User: The target is SecB, the protein-export protein, from Alphaproteobacteria. Every effect discussed here is read from a structure prediction model's score for the interface, and no experiment has confirmed any of it.
Target sequence: MADDQNAQSENNEGGAAPQTPPQTPAEPPYQIIMQYVKDFSFENPGAPGIFTSGAAPQTAINLDVTSQPLGGRDIEVTLKIDAQAAVDGKAVYILELAYSAVVRVGNVPKEALNALVLVEVPRMLFPFAREIVSSTTRNGGYSSLLLAPFDFVQLYRRHMEQAQKAGGDAAVAQPEAADTAQA
Starting binder, a 66-residue minibinder: QTISISAVLFVDEDGEARLVQHAPAHADPAARRESYREGIAILEQYDSPDARLAREYLRRKIAELQ
The first mutant carries three edits: S4K, L9I and L53H. In the computational model, do they tighten or loosen the complex with the target?

Expert: They loosen it, by a wide margin, so the starting design remains the current lead. In that design, S4 and L9 sit on the binder's first strand. S4 touches the target's T66, while L9 pairs backbone to backbone with I61 and rests its side chain on I61 and F150. L53, on the second helix, covers the target's Q58, T59, A60 and A86. The mutant is not placed with confidence, so its new contacts can't be read. One plausible factor is H53, which is more polar than the leucine it replaces, but three edits arrive together and none can be singled out.

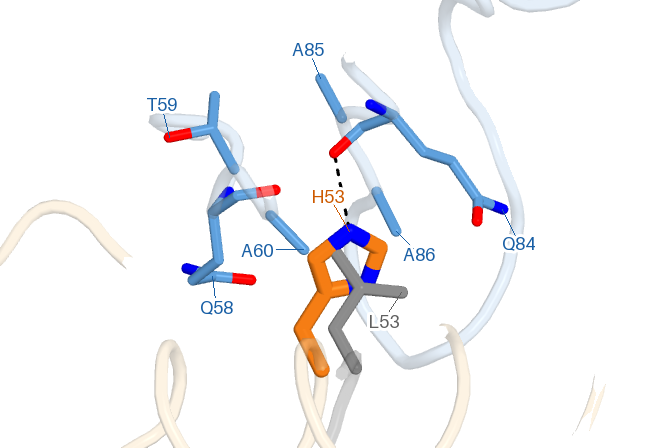
Close-up of L53H, with the old side chain in gray, the new one in orange and the target's Q58, T59, A60, Q84, A85 and A86 in blue. Here and below, any dashes link polar atoms that lie close in one sampled model; the description keeps to bonds found in a majority of the models.

User: Now L9 alone: would L9F likely compromise the hold of the binder on the target?

Expert: Yes, severely, according to the prediction, and the lead keeps L9. This is the strand residue that pairs with the target's I61 and lies against I61 and F150. Phenylalanine is also hydrophobic, so greasiness isn't the obvious problem. Its ring is bulkier and stiffer than leucine's side chain, and may not fit the same space. The model offers no trustworthy placement to check that against, but with a single edit, the loss does belong to L9F.

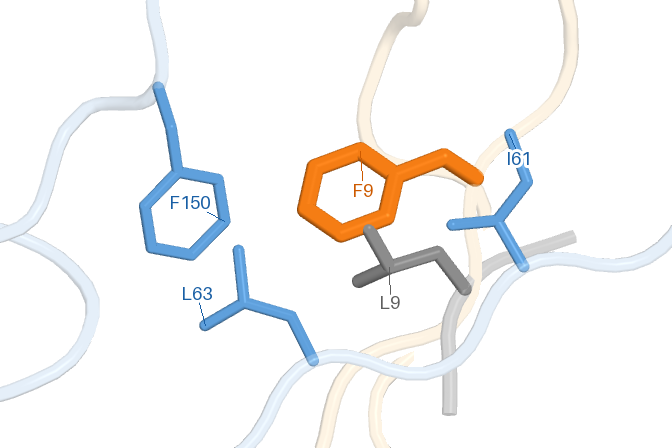
Close-up of L9F beside the target's I61, L63 and F150.

User: Could I3L, S6T, Q21M and Y57N together give the binder a tighter hold on the target?

Expert: No, a looser hold is predicted, and the lead is unchanged. Before the edits, I3 pairs with the target's S67 through its backbone and reaches N114, V117 and L118. S6, on the same strand, hydrogen-bonds to D64. Q21, on the second strand, lies against L155. Y57, on the second helix, hydrogen-bonds to N62 and D82. Afterward the binder's position is too uncertain to say what survives. Y57N swaps a large aromatic side chain for a small one, which might cost contact, though the four effects can't be separated.

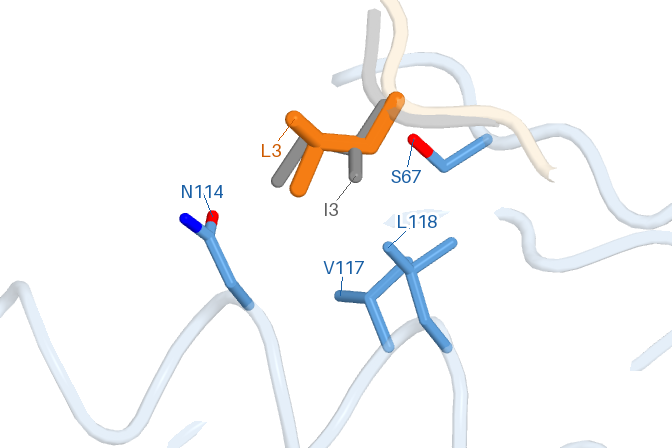
Close-up of I3L near the target's S67, N114, V117 and L118.

User: Next, L9N, Y57R and R60L. Does this mutant tighten or loosen the modelled complex?

Expert: It loosens the complex greatly, so none of the three is kept. L9 is the leucine against the target's I61 and F150, and Y57 is the tyrosine bonded to N62 and D82. R60, one helical turn further along, hydrogen-bonds to the target's Q84, something a leucine side chain cannot do. The clearest suspect is L9N, which puts a polar group against two hydrophobic residues. That remains an inference, since the edits come as a set and the resulting pose is unreliable.

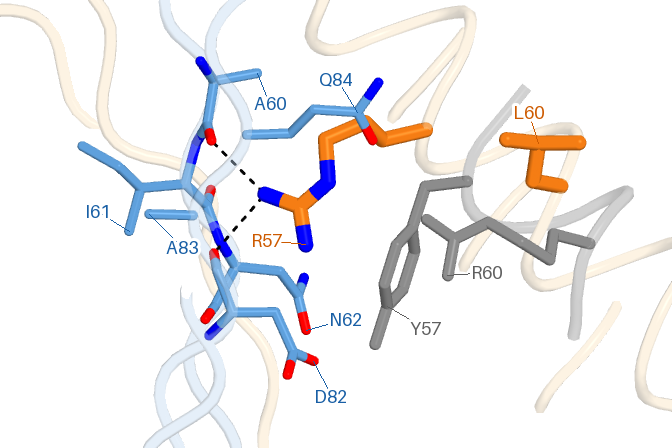
Close-up of Y57R and R60L near the target's A60, I61, N62, D82, A83 and Q84.

User: Would A7L, H22N and A54V likely compromise the binder's hold?

Expert: Yes, the predicted hold is much weaker, and the lead stays as it is. A7 is a first-strand residue whose backbone pairs with the target's L63. H22, in a loop, hydrogen-bonds to N62. A54, on the second helix, only grazes A60. The model can't settle on a pose for the mutant, so the fate of those contacts is unknown. A7L and A54V both enlarge a small side chain close to the target, so crowding is possible, but the blame can't be divided.

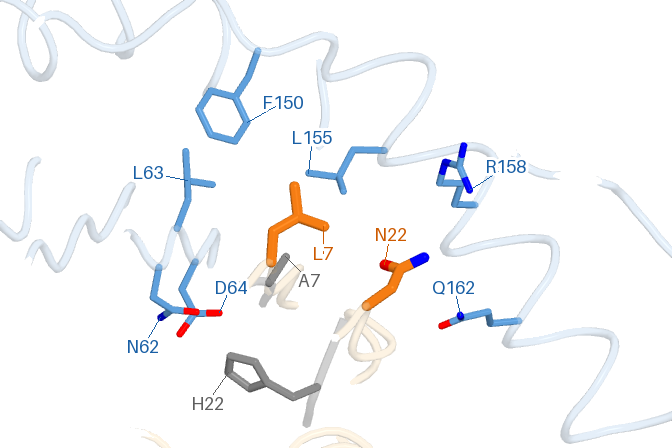
Close-up of A7L and H22N near the target's N62, L63, D64, F150, L155, R158 and Q162.

User: Could I5M, on its own, give the binder a tighter hold?

Expert: Yes, a tighter hold is predicted, and I5M is carried forward into a new current lead. I5 sits mid-strand, pairing its backbone with the target's V65 and resting on L118, L155 and H159. M5 keeps all of that and adds side-chain contact with V65 and Y156. The binder's neighboring S6 also settles against D64. Methionine is longer and more flexible than isoleucine, which probably helps it reach more of this largely hydrophobic patch. As the only edit, it earns the credit.

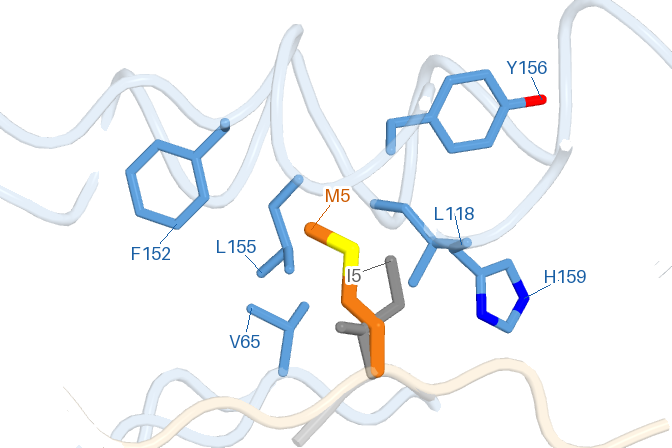
Close-up of I5M among the target's V65, L118, F152, L155, Y156 and H159.

User: On that lead, do Q1G and A25P tighten or loosen the modelled complex?

Expert: They tighten it, and both edits join the lead. Q1, at the binder's loose start, touches the target's P69, and G1 gives that up. A25, in a loop, has no lasting contact, whereas P25 rests on D64 and T66. Elsewhere, the binder's D50 loses its contact with Q58. The new contacts at P25 may outweigh the losses, helped by proline's larger side chain, but the pair is tested only together.

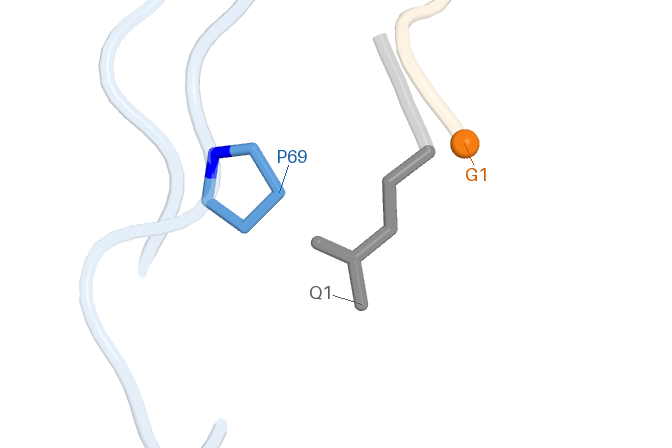
Close-up of Q1G near the target's P69.

User: Would S4M and H26N likely compromise the hold?

Expert: Unlikely; the predicted hold stays about the same, so the lead keeps S4 and H26. M4 touches the target's T66, just as S4 does. H26, in a loop, only brushes T66, and N26 doesn't reach it. Further off, the binder's L9 gains L63 and L19 gains L155, while I3 loses V117 and Y57 loses its hydrogen bond to N62. These small gains and losses may simply cancel. Methionine's extra length brings no additional contact at position 4.

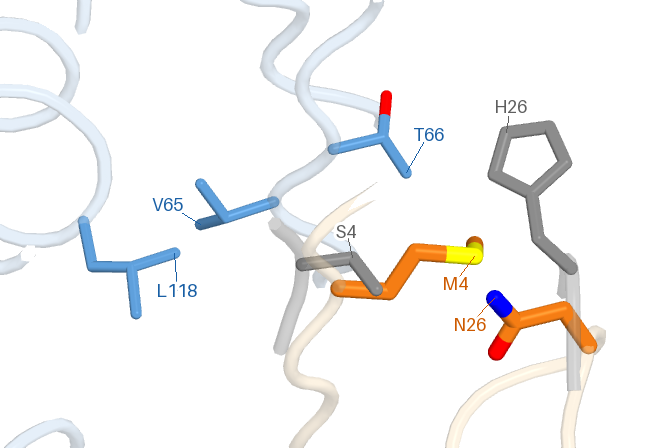
Close-up of S4M and H26N near the target's V65, T66 and L118.

User: Could V8M, L19V and G39A give a tighter hold?

Expert: Yes, the model expects a tighter one, and all three edits enter the current lead. V8, on the first strand, barely meets the target's I61 and N62, while M8 makes firmer contact with N62. L19, on the second strand, leans on F150 and R158; the shorter V19 keeps only F150. Position 39, on the first helix, is away from the target before and after. The binder's D50 also gains contact with T59. G39A could help indirectly, because alanine suits a helix better than glycine, but the contacts can't apportion the gain.

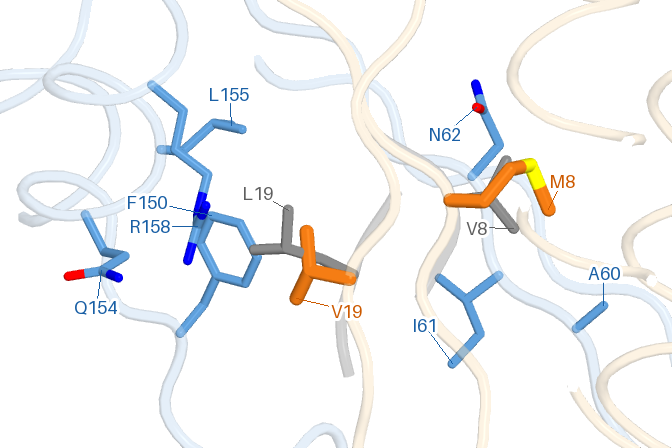
Close-up of L19V and V8M near the target's A60, I61, N62, F150, Q154, L155 and R158.

User: Next come I3F, S6D, L9E and Y57H. Tighter or looser in the model?

Expert: Much looser, and the lead doesn't change. In it, I3 pairs with the target's S67 and covers L113, N114, V117 and L118. S6 hydrogen-bonds to D64, L9 lies on I61 and F150, and Y57 hydrogen-bonds to D82 while touching N62 and Q84. The mutant's pose is too doubtful to compare. S6D does place a negative charge facing the target's own negative D64, so repulsion is a reasonable suspicion. The other three edits could matter just as much.

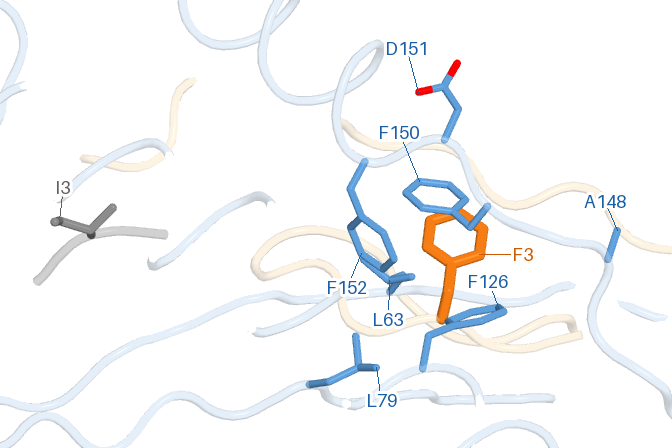
Close-up of I3F, with the mutant laid onto the earlier design's pose, near the target's L63, L79, F126, A148, F150, D151 and F152.

User: Would S6K, V19A and H22Y likely compromise the hold?

Expert: Yes, and the predicted loss is large, so the lead stands. Yet some contacts look good: K6 forms a salt bridge with the target's D64, and Y22 keeps the hydrogen bond to N62 that H22 makes. A19, smaller than valine, now hardly meets F150. The whole binder also shifts. Its S4 and Q21 pick up hydrogen bonds to D64 and H159, while I3 loses L113, S4 loses T66 and P25 loses D64. The weaker contact at 19 may contribute, but these changes don't fully explain so large a drop.

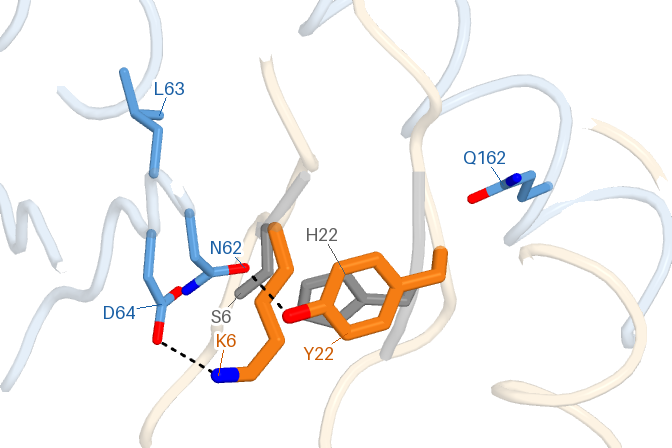
Close-up of S6K and H22Y near the target's N62, L63, D64 and Q162.

User: Could R60V alone give a tighter hold?

Expert: No, the predicted hold stays similar, and the lead keeps R60. On the second helix, R60 hydrogen-bonds to the target's Q84. V60 can't form that bond through its side chain and makes no steady contact. The binder's Y57 loses its touch on Q84 too. Since R60V is the only edit, the inference is that this polar bond at the edge adds little to the modelled interface.

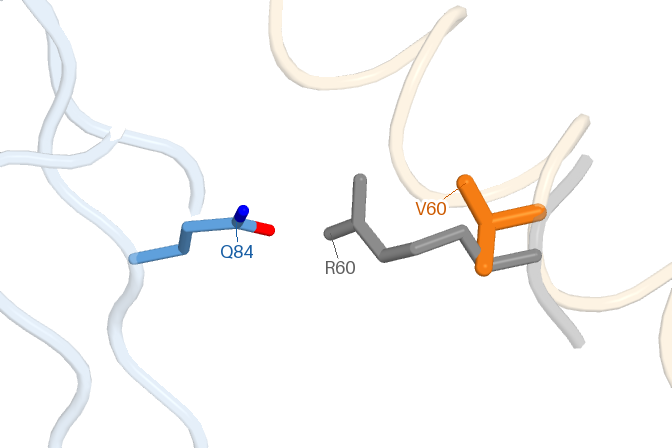
Close-up of R60V near the target's Q84.

User: And G1Q, S6E and P49E: do they tighten or loosen the modelled complex?

Expert: They loosen it heavily, and none is adopted. G1 has no steady contact in the lead, S6 hydrogen-bonds to the target's D64, and P49, on the second helix, rests on Q58. The mutant gets no dependable placement. As with S6D, S6E sets a negative charge opposite D64, which probably doesn't help. G1Q and P49E change at the same time, so the charge can't be held solely responsible.

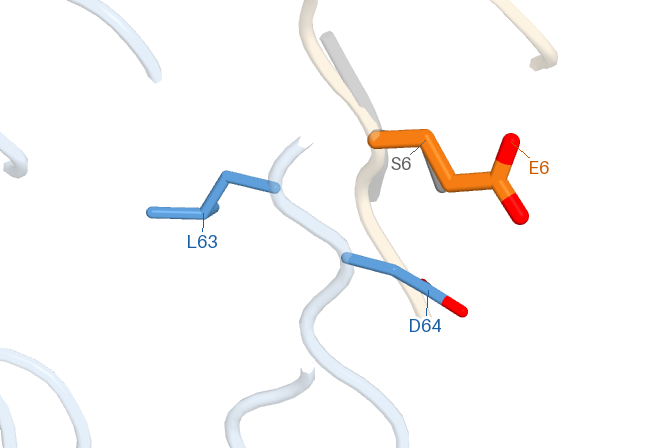
Close-up of S6E near the target's L63 and D64.

User: Would S6E, L9Q, H22Y and R37E likely compromise the hold?

Expert: Yes, badly, the model predicts, and the lead is kept. The binder ends up in a different pose. E6 leaves D64 and only skims the target's A60, I61 and N62. Q9 loses its backbone pairing with I61, keeping faint contact with T59, I61, L145 and L146. Y22 no longer reaches the target at all, and position 37, on the first helix, never does. Repulsion between E6 and D64 could help push the binder away, but four edits leave the cause open.

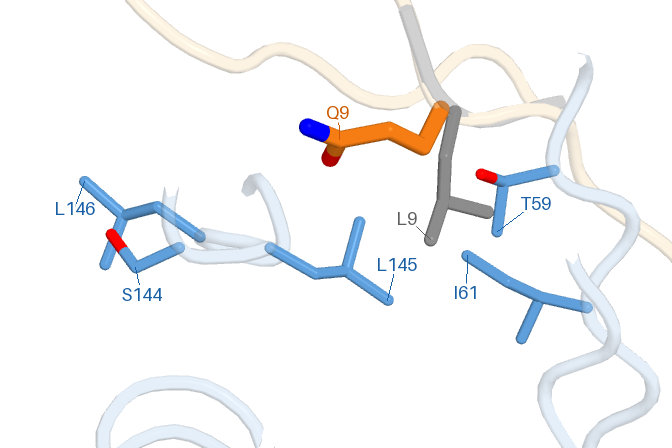
Close-up of L9Q near the target's T59, I61, S144, L145 and L146, with the old binder laid onto the new pose.

User: Could L9Q with V19I give the binder a tighter hold?

Expert: No, the hold is predicted to stay about the same, so the lead retains L9 and V19. Here Q9 keeps its backbone pairing with the target's I61. Its side chain gives up I61 but hydrogen-bonds to the backbone of A148 and touches A148 and F150. I19 rests on F150, as V19 does. The new polar bond may make up for the lost hydrophobic contact. So glutamine at 9 isn't ruinous in every setting, at least alongside I19.

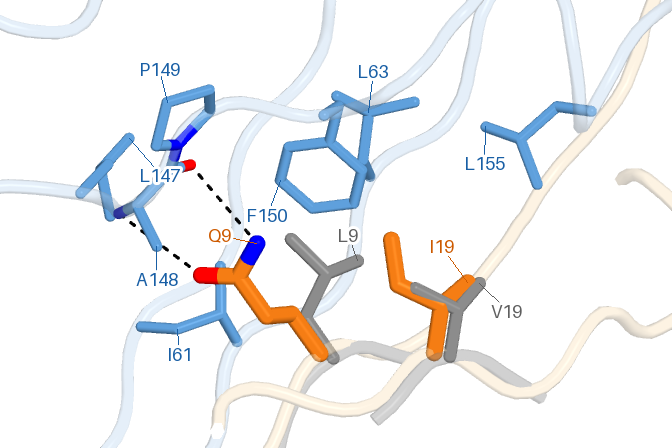
Close-up of L9Q and V19I near the target's I61, L63, L147, A148, P149, F150 and L155.

User: Now I3V, H26D, A31T and L53Y. Tighter or looser in the model?

Expert: Tighter, and all four edits pass into the current lead. V3 keeps the backbone pairing with the target's S67. It gives up L113 and N114 but stays on V117 and L118 and meets A171, V172 and A173. Y53 holds every contact L53 has, across Q58, T59, A60, A85 and A86, and adds Q84. G1 now pairs its backbone with Q174, T2 touches P69, and Y57 reaches A60, while D50 loses its contact with T59. D26 and T31 stay clear of the target. Tyrosine's larger side chain plausibly explains the wider reach at 53, but the gain belongs to the set.

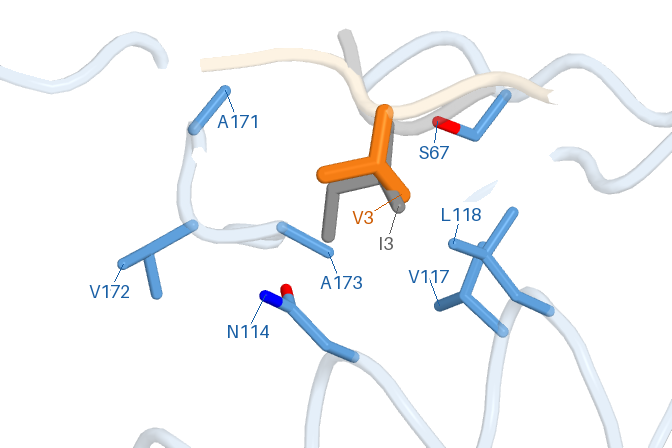
Close-up of I3V near the target's S67, N114, V117, L118, A171, V172 and A173.

User: Which design is best overall, then?

Expert: This last one, predicted to be far better than the start. It carries Q1G, I3V, I5M, V8M, L19V, A25P, H26D, A31T, G39A and L53Y.
Best design: GTVSMSAMLFVDEDGEARVVQHAPPDADPATRRESYREAIAILEQYDSPDARYAREYLRRKIAELQ

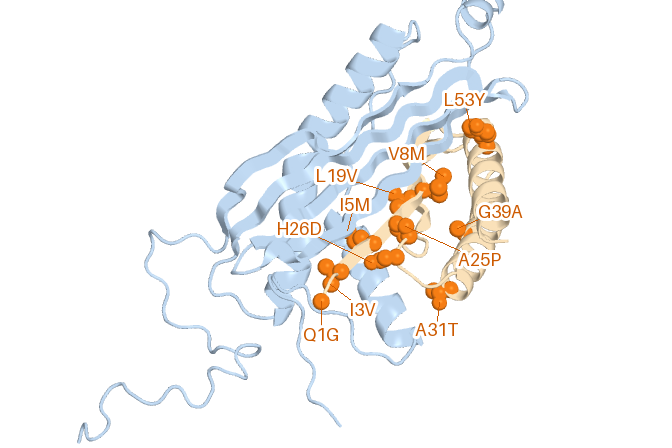
The whole final complex, with the target in pale blue, the binder in pale orange and the side chains that differ from the start as orange spheres.

User: What does this target want from a binder?

Expert: The predictions favor a first strand that pairs with the target's strand from I61 to S67, through binder positions 3, 5, 7 and 9. Position 3 suits a branched aliphatic, valine or isoleucine. Position 5 favors methionine, the clearest gain because it is tested alone. Position 7 holds a small alanine; leucine there appears only in a losing set. Position 9 favors leucine. Phenylalanine fails there alone, while glutamine holds level in one pairing and sits in a losing set in another.

Position 6 favors a small serine bonded to D64. Threonine, lysine and both acids all fall in losing sets, and the acids are the ones to avoid on grounds of charge. At position 19, valine or isoleucine keeps F150 covered, while alanine hardly does.

On the second helix, position 53 favors a broad tyrosine over A60, A85 and A86, and position 57 a tyrosine that reaches N62 and D82. Asparagine, arginine and histidine at 57 appear only in losing sets, so that preference is likely but not isolated. The arginine at 60 looks dispensable. In the loops, H22 bonds to N62, and P25 adds contact with D64. In short, the predictions favor hydrophobic side chains that fit along the strand, aromatic ones on the helix, and no added negative charge near D64.